The target is the energy transducer TonB from Thalassomonas, possibly just one domain of the protein. The binder is a nanobody, numbered sequentially along its chain rather than by an antibody scheme.

Target sequence: MKPHVLTFLGLLVLTGCNTTPTGHTELPLTEAELLTEKWQQLKRVEPLYPLESAKADKDGCVTLAYVITPDNLVEDIQVLEASNRYFAREAKKALSRWNWSQLKKGTIANPVKTRTRFEFCIEKQGEKQCDITALVNNKTCNGADVVPVVGKKTVTRTYPGK

Starting nanobody: QVQLVESGGGLVQAGGSLRLSCAASRRTSRIYSMAWFRQAPGKEREFVAKILTYIGPPTYGDSVKGRFTISRDKGKNTVYLQMDSLKPEDTAVYYCAADVSPHLSVSPEDFDYWGQGTQVTVSS

Here is the predicted structure of the unmutated complex.
């Protein structure tokens, strides 16, 4: 009695092998990286309040994920969450305009992926005031690194019958 | 406009403790951080500690880490500086500062409002 079946298992198709690295998408998220002492010289100028949202009396939030390199480049900016595209537009502009190029190089030895949450609140004179400490408690967007953004709506005068 | 009033300065022996307070005399929704700086005679103003009014953690200057603690009164515009294990080199005028932008900078030029200062003298 001779077994004739040496079943040679075929080559398993290897799926998910990525032989070409793609940017920094594989980095783990480091929460609140920019709140650490090594970033003390970073000047985080707040975003402009989007005119479209101010005219509509809309508050909102945005969470951006991004990678910081050892040369202080900001790369791979992704919108994780946004109340609308106008808030996202202004948040991305602000992140890119921070004084990254003025910082000393080598603050970090390897690229770091992190996120920043922007909380937009519009004030209306005599009606609404924004409490920046309360903006941290907003649950719509995620992120422990919060940049509050308070806009002021200028009341436009309306002349009767004109 | 914010007015900042420091208190709690004085004379203390080396190894002693002091607690400084800084109160904003006017409520505002736009104080993003409060900080302590100090200036000894003939020296530049030195960063001591900073706290964000809406999110932790505090930041400290290297010369005071582990000895000084900044804290804030929740719901009030008051910050405190607990100074322990004081040394003669801690002798200075201590200034409270406030920042109305969400900067993490610790440079004096980035703070918008300043108190008048309170003297701390640490004797040998």
């Amino acid at each position: 009695m001779k077994p004739h079946v040496l079943t040679f298992l075929g080559l398993l198709v290897l799926t998910g092998c990525n032989t070409t690295p793609t940017g920094h998408t594989e980095l783990p998220l480091t929460e609140a990286e920019l709140l650490t002492e090594k970033w003390q010289q970073l000047k985080r100028v707040e975003p402009l309040y989007p005119l479209e949202s101010a005219k509509a009396d809309k508050d909102g939030c945005v969470t951006l994920a991004y990678v910081i390199t050892p040369d202080n480049l900001v790369e791979d900016i992704q919108v994780l969450e946004a109340s609308n595209r106008y808030f996202a537009r202004e948040a991305k502009k602000a992140l890119s305009r921070w004084n990254w190029s003025q910082l000393k190089k080598g603050t970090i030895a390897n690229p770091v992926k992190t996120r920043t949450r922007f909380e937009f609140c519009i004030e209306k004179q005599g009606e609404k005031q924004c409490d920046i400490t309360a903006l941290v408690n907003n649950k719509t967007c995620n992120g422990a690194d919060v940049v509050p953004v308070v806009g002021k709506k200028t009341v436009t005068r309306t002349y009767p019958g004109k | 406009q914010v007015q900042l009033v420091e208190s709690g300065g004085g004379l203390v022996q080396a190894g002693g403790s002091l607690r400084l307070s800084c109160a904003a005399s006017r409520r505002t929704s736009r104080i993003y951080s409060m900080a302590w700086f100090r200036q000894a005679p003939g020296k530049e103003r030195e960063f001591v500690a900073k706290i964000l009014t809406y999110i932790g953690p505090p930041t400290y200057g290297d010369s005071v880490k582990g000895r000084f603690t900044i804290s804030r009164d929740k719901g009030k515009n008051t910050v405190y500086l607990q100074m322990d294990s004081l040394k003669p080199e801690d002798t200075a005028v201590y200034y409270c500062a406030a920042d109305v932008s969400p900067h993490l900078s610790v440079s004096p030029e980035d703070f918008d409002y300043w108190g008048q200062g309170t003297q701390v003298t640490v004797s040998s």

The site on TonB combines a largely polar loop, Glu37 to Glu46, with hydrophobic residues from helices (Leu34, Leu35, Ile132, Val136) and strand (Val146, Val147, Pro148, Val150). The nanobody meets it with all three binding loops, CDR1 to CDR3. Nothing here was made or tested; all structures and binding effects are predictions.

## Variant 1: Tyr54→Phe + Leu104→Tyr

The binder's Tyr54, in CDR2, lies against TonB's Ile132, Val136, Val146 and Pro148 and hydrogen-bonds to the Val146 backbone. Leu104, in CDR3, rests on TonB's Leu34, Leu35 and Arg44. The variant comes out behind in the prediction, without a reliable pose. Either the missing hydroxyl at 54 or the larger ring at 104 could be responsible.

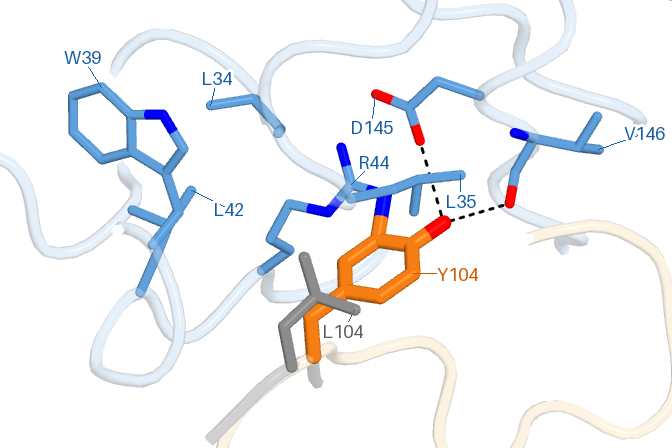
Leu104→Tyr near TonB's Leu34, Leu35 and Arg44, with the old side chain gray, the new one orange and target residues blue. Throughout, dashed lines are the polar contacts of just the one model drawn; the text follows the consensus of the predictions, so the two can differ.

## Variant 2: Leu52→Val

Leu52, in CDR2, only grazes the target's Leu35. Predicted affinity falls with valine, and the model finds no convincing placement. So faint a contact hardly explains this; a shorter, β-branched side chain may support the loop less well.

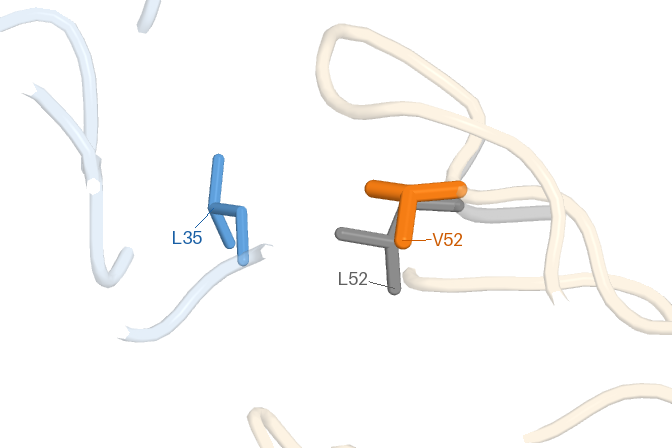
Leu52→Val beside the target's Leu35.

## Variant 3: Tyr32→Glu + Gly56→Arg

Tyr32, in CDR1, covers TonB's Ile132 and Pro148 and hydrogen-bonds to the Pro148 backbone. Gly56, in CDR2, brushes TonB's Leu35. The pair is predicted to weaken binding, and the pose is uncertain. Both changes put charge beside hydrophobic surface, a plausible cost.

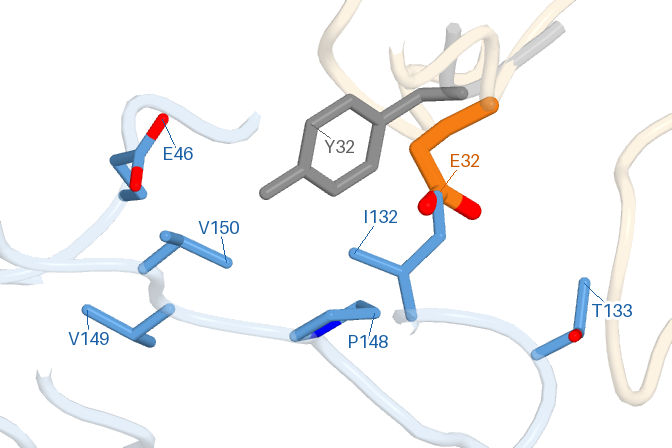
Tyr32→Glu, overlaid on the earlier pose, near TonB's Ile132, Pro148 and Val150.

## Variant 4: Pro57→Thr

Pro57, in CDR2, makes only glancing contact with the target's Leu35. Predicted affinity rises sharply, and this becomes the working design. Threonine touches Leu35 just as lightly, while the binder's Ile55 and Leu104 stop packing against it. The contacts do not explain the gain; removing proline's backbone constraint may let CDR2 settle better.

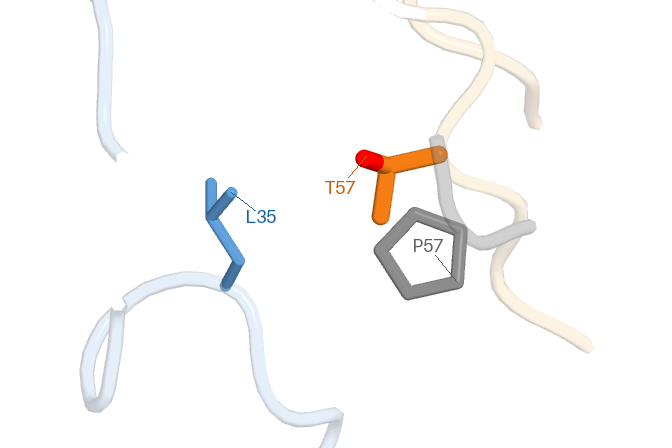
Pro57→Thr next to the target's Leu35.

## Variant 5: Tyr54→Arg + Leu104→Lys

Tyr54 still occupies TonB's hydrophobic patch around Val146. Leu104 now contacts TonB's Leu34 and Arg44 and pairs backbones with Leu42. This variant comes out far behind in the prediction, with no dependable pose. Burying charge among nonpolar residues is probably costly, and the target's Arg44 may also repel lysine.

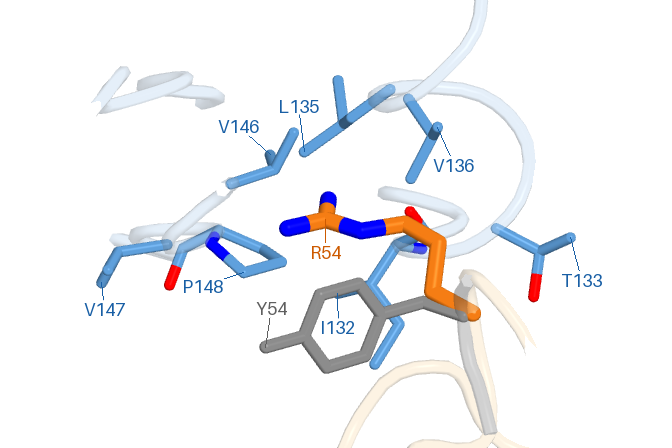
Tyr54→Arg, overlaid on the earlier pose, among TonB's Ile132, Val136, Val146 and Pro148.

## Variant 6: Tyr54→Phe + Ser107→Thr

Tyr54 supplies both ring packing and a hydrogen bond to TonB's Val146 backbone, whereas Ser107, in CDR3, skims TonB's Gln41. Predicted affinity falls. Phe54 keeps Ile132, Val136 and Val146 but loses Pro148 and the hydrogen bond, and Thr107 makes no lasting contact. The binder's Tyr32 also shifts toward TonB's Arg44. The hydroxyl likely matters, though neither change is tried alone.

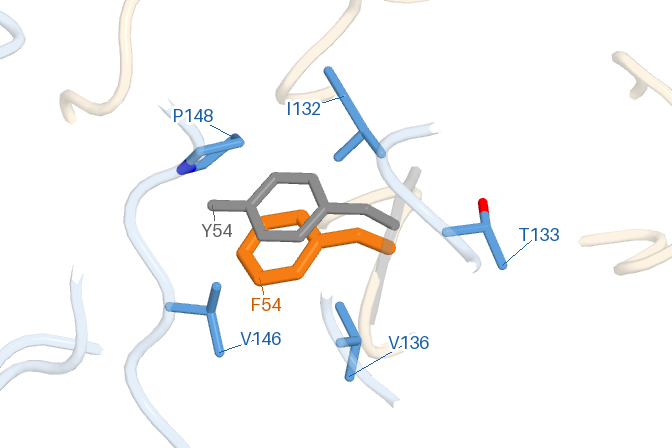
Tyr54→Phe against TonB's Ile132, Val136, Val146 and Pro148.

## Variant 7: Thr53→His

Thr53, in CDR2, lightly touches the target's Ile132 and Thr133. Histidine is predicted to weaken binding greatly, and no trustworthy pose emerges. Its ring may crowd the loop and displace the neighboring Tyr54.

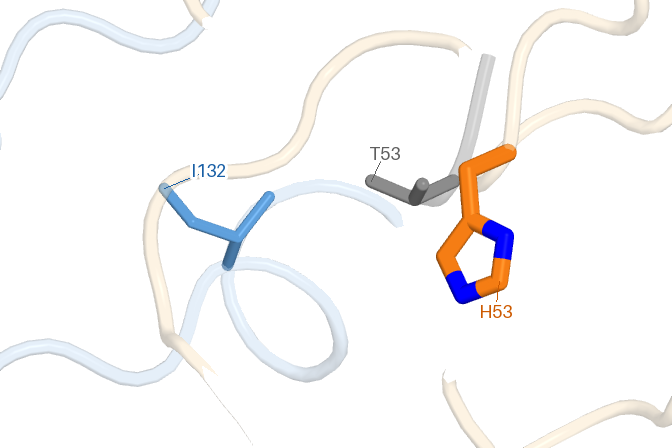
Thr53→His near the target's Ile132.

## Variant 8: Val100→Leu

Val100, in CDR3, has no persistent contact with TonB. The variant comes out ahead in the prediction and is carried forward. Leucine makes no steady contact either, so the effect is probably indirect, through loop packing. The binder's Ser29 now meets TonB's Asp131, and Tyr32 trades its hydrogen bond to the Pro148 backbone for bonds to Arg44 and the Val146 backbone. Some CDR2 packing on Pro148 and Val136 is lost.

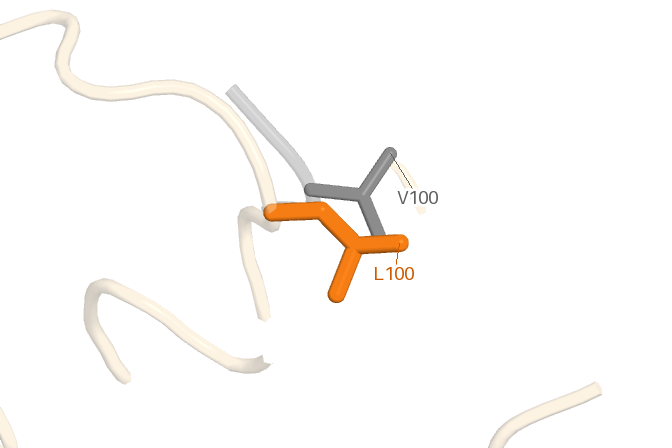
Val100→Leu, with no target residue close enough to draw.

## Variant 9: Arg30→Gly + Thr59→Asn

Arg30, in CDR1, forms a salt bridge with TonB's Glu123 and leans on Val150. Thr59, in CDR2, sits against TonB's Glu37. Predicted affinity drops steeply. Asn59 still reaches Glu37, but Gly30 holds nothing, and the binder's Tyr60 and His103 each lose a hydrogen bond. The missing arginine is a likely contributor.

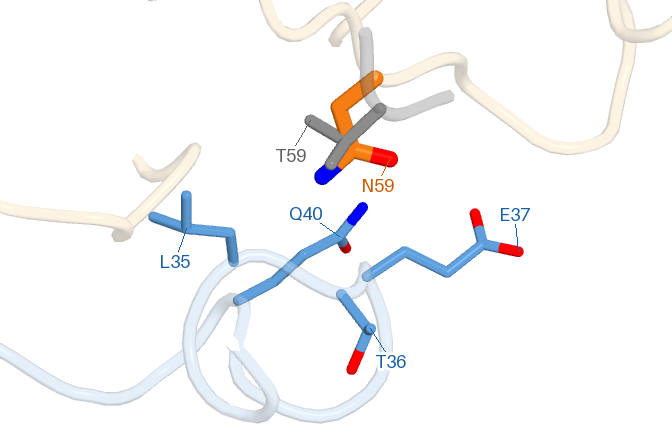
Thr59→Asn near TonB's Glu37 and Gln40.

## Variant 10: Arg30→Ser

Here Arg30, the partner of TonB's Glu123 and Val150, changes alone. The prediction puts this variant far behind. Serine reaches neither residue, and the binder's Tyr32 reverts to its earlier hydrogen bond. Losing arginine is thus enough for a large predicted penalty, probably because it supplies both positive charge and reach.

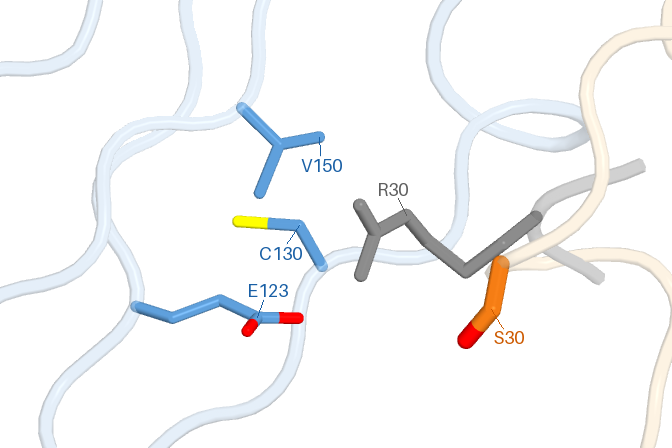
Arg30→Ser near TonB's Glu123 and Val150.

## Variant 11: Thr53→Val + Leu104→Val

Thr53 grazes TonB's Ile132. Leu104 nestles against TonB's Leu34, Leu42 and Arg44, pairing backbones with Leu42. Together the changes are predicted to weaken binding substantially. Val53 has no steady contact, and Val104 instead meets Leu35 and Trp39, without the backbone bond. Valine may be too short at 104, although losing the hydroxyl at 53 could also matter.

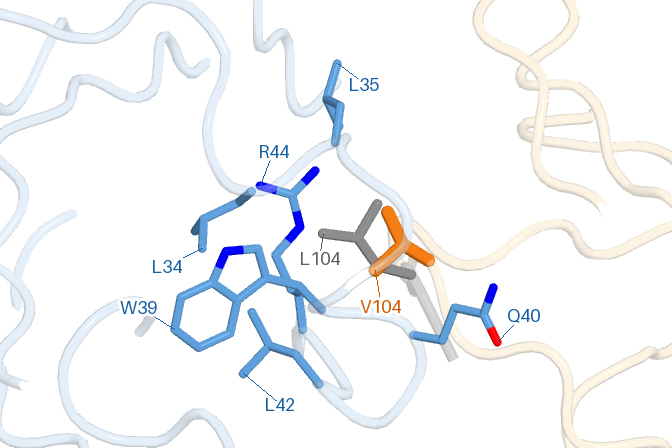
Leu104→Val among TonB's Leu34, Leu35, Trp39, Leu42 and Arg44.

## Variant 12: Val106→Trp

Val106, in CDR3, lies against the target's Gln40, their backbones hydrogen-bonded. Predicted affinity falls a long way. Tryptophan still touches and hydrogen-bonds to Gln40, but the backbone pairing disappears, as does the bond from the binder's His103 to TonB's Arg44 backbone. The bulky ring probably pushes CDR3 out of alignment.

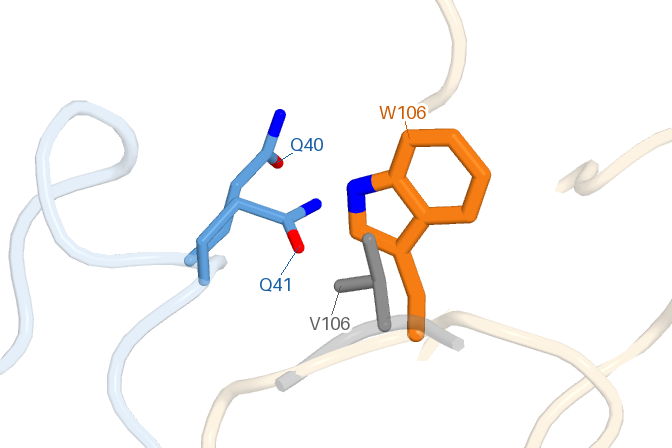
Val106→Trp beside the target's Gln40 and Gln41.

## Variant 13: Asp99→Gly + Ser107→Asp

Neither CDR3 residue has a stable contact with TonB in the working design. The pair is predicted to strengthen binding, and both changes are kept. Asp107 forms a salt bridge with TonB's Lys43, while Gly99 makes no steady contact. The new charge pair is a plausible reason, but glycine could also help by relaxing the loop.

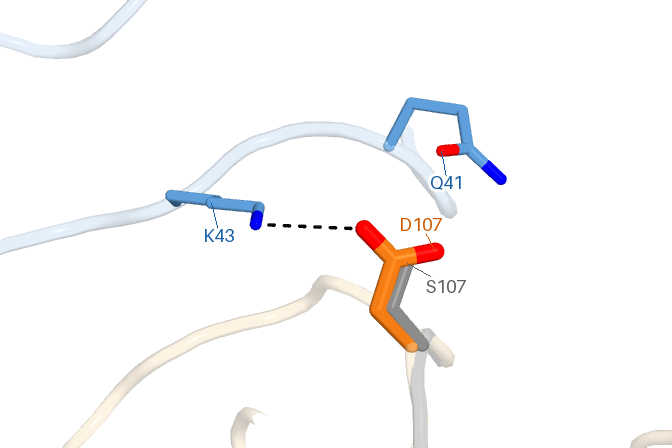
Ser107→Asp near TonB's Gln41 and Lys43.

## Variant 14: Leu104→Phe

Leu104 now fits among TonB's Leu34, Leu35, Leu42 and Arg44, keeping its backbone bond to Leu42. Phenylalanine comes out far behind in the prediction. The ring lies instead against Leu35, Thr36, Glu37 and Gln40, the backbone bond is gone, and even the binder's Arg30 loses its salt bridge. With tyrosine, lysine and valine also appearing in unfavorable pairs, this pocket seems to select for leucine's shape as well as its hydrophobicity.

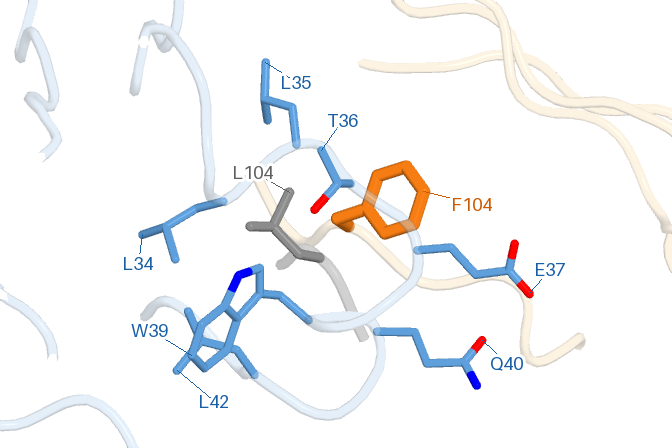
Leu104→Phe near TonB's Leu35, Thr36, Glu37 and Gln40.

## Variant 15: Ile55→Asn

Ile55, in CDR2, contacts the target's Leu35 and Ala144. Predicted affinity is essentially unchanged, and the working design keeps isoleucine. Asparagine only brushes those residues. The binder's Tyr54 loses TonB's Ile132, while Pro102 gains packing on Arg44. The hydrophobic contact at 55 appears to contribute little.

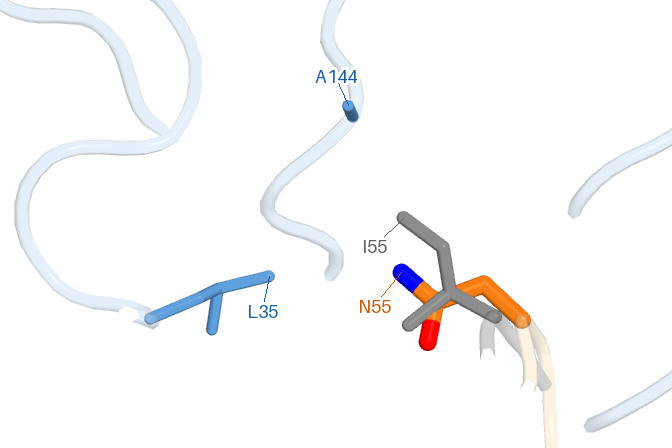
Ile55→Asn beside the target's Leu35 and Ala144.

## The resulting design

The best design is variant 13, carrying Pro57→Thr + Asp99→Gly + Val100→Leu + Ser107→Asp. It comes out far ahead of the start in the prediction, with a confidently modelled interface.

Final nanobody: QVQLVESGGGLVQAGGSLRLSCAASRRTSRIYSMAWFRQAPGKEREFVAKILTYIGTPTYGDSVKGRFTISRDKGKNTVYLQMDSLKPEDTAVYYCAAGLSPHLSVDPEDFDYWGQGTQVTVSS

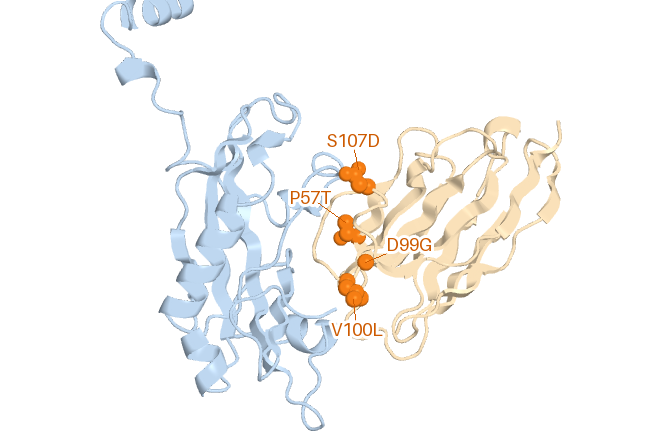
The final complex, with TonB pale blue, the nanobody pale orange and side chains that differ from the start as orange spheres.

## What the predictions favor

In the models, TonB's Glu37–Glu46 loop wants a CDR3 that pairs backbones with it at Gln40 and Leu42. That favors leucine at binder position 104 and a compact residue such as valine at 106. Acidic residues at 107, 109 and 110 complement the target's Lys43, and the binder's Lys65 pairs with Glu37.

The hydrophobic patch around TonB's Ile132 and Val146 suits tyrosines at binder positions 32 and 54, which both pack and hydrogen-bond to the target backbone. Position 30 favors arginine, reaching TonB's Glu123 and Val150.

Positions with little direct contact also count. The predictions prefer threonine to proline at 57 and leucine to valine at 100, keep Leu52 and Thr53, and tolerate asparagine at 55. They argue against charge on the hydrophobic patches, aromatic bulk at 53, 104 or 106, and a short side chain at 30.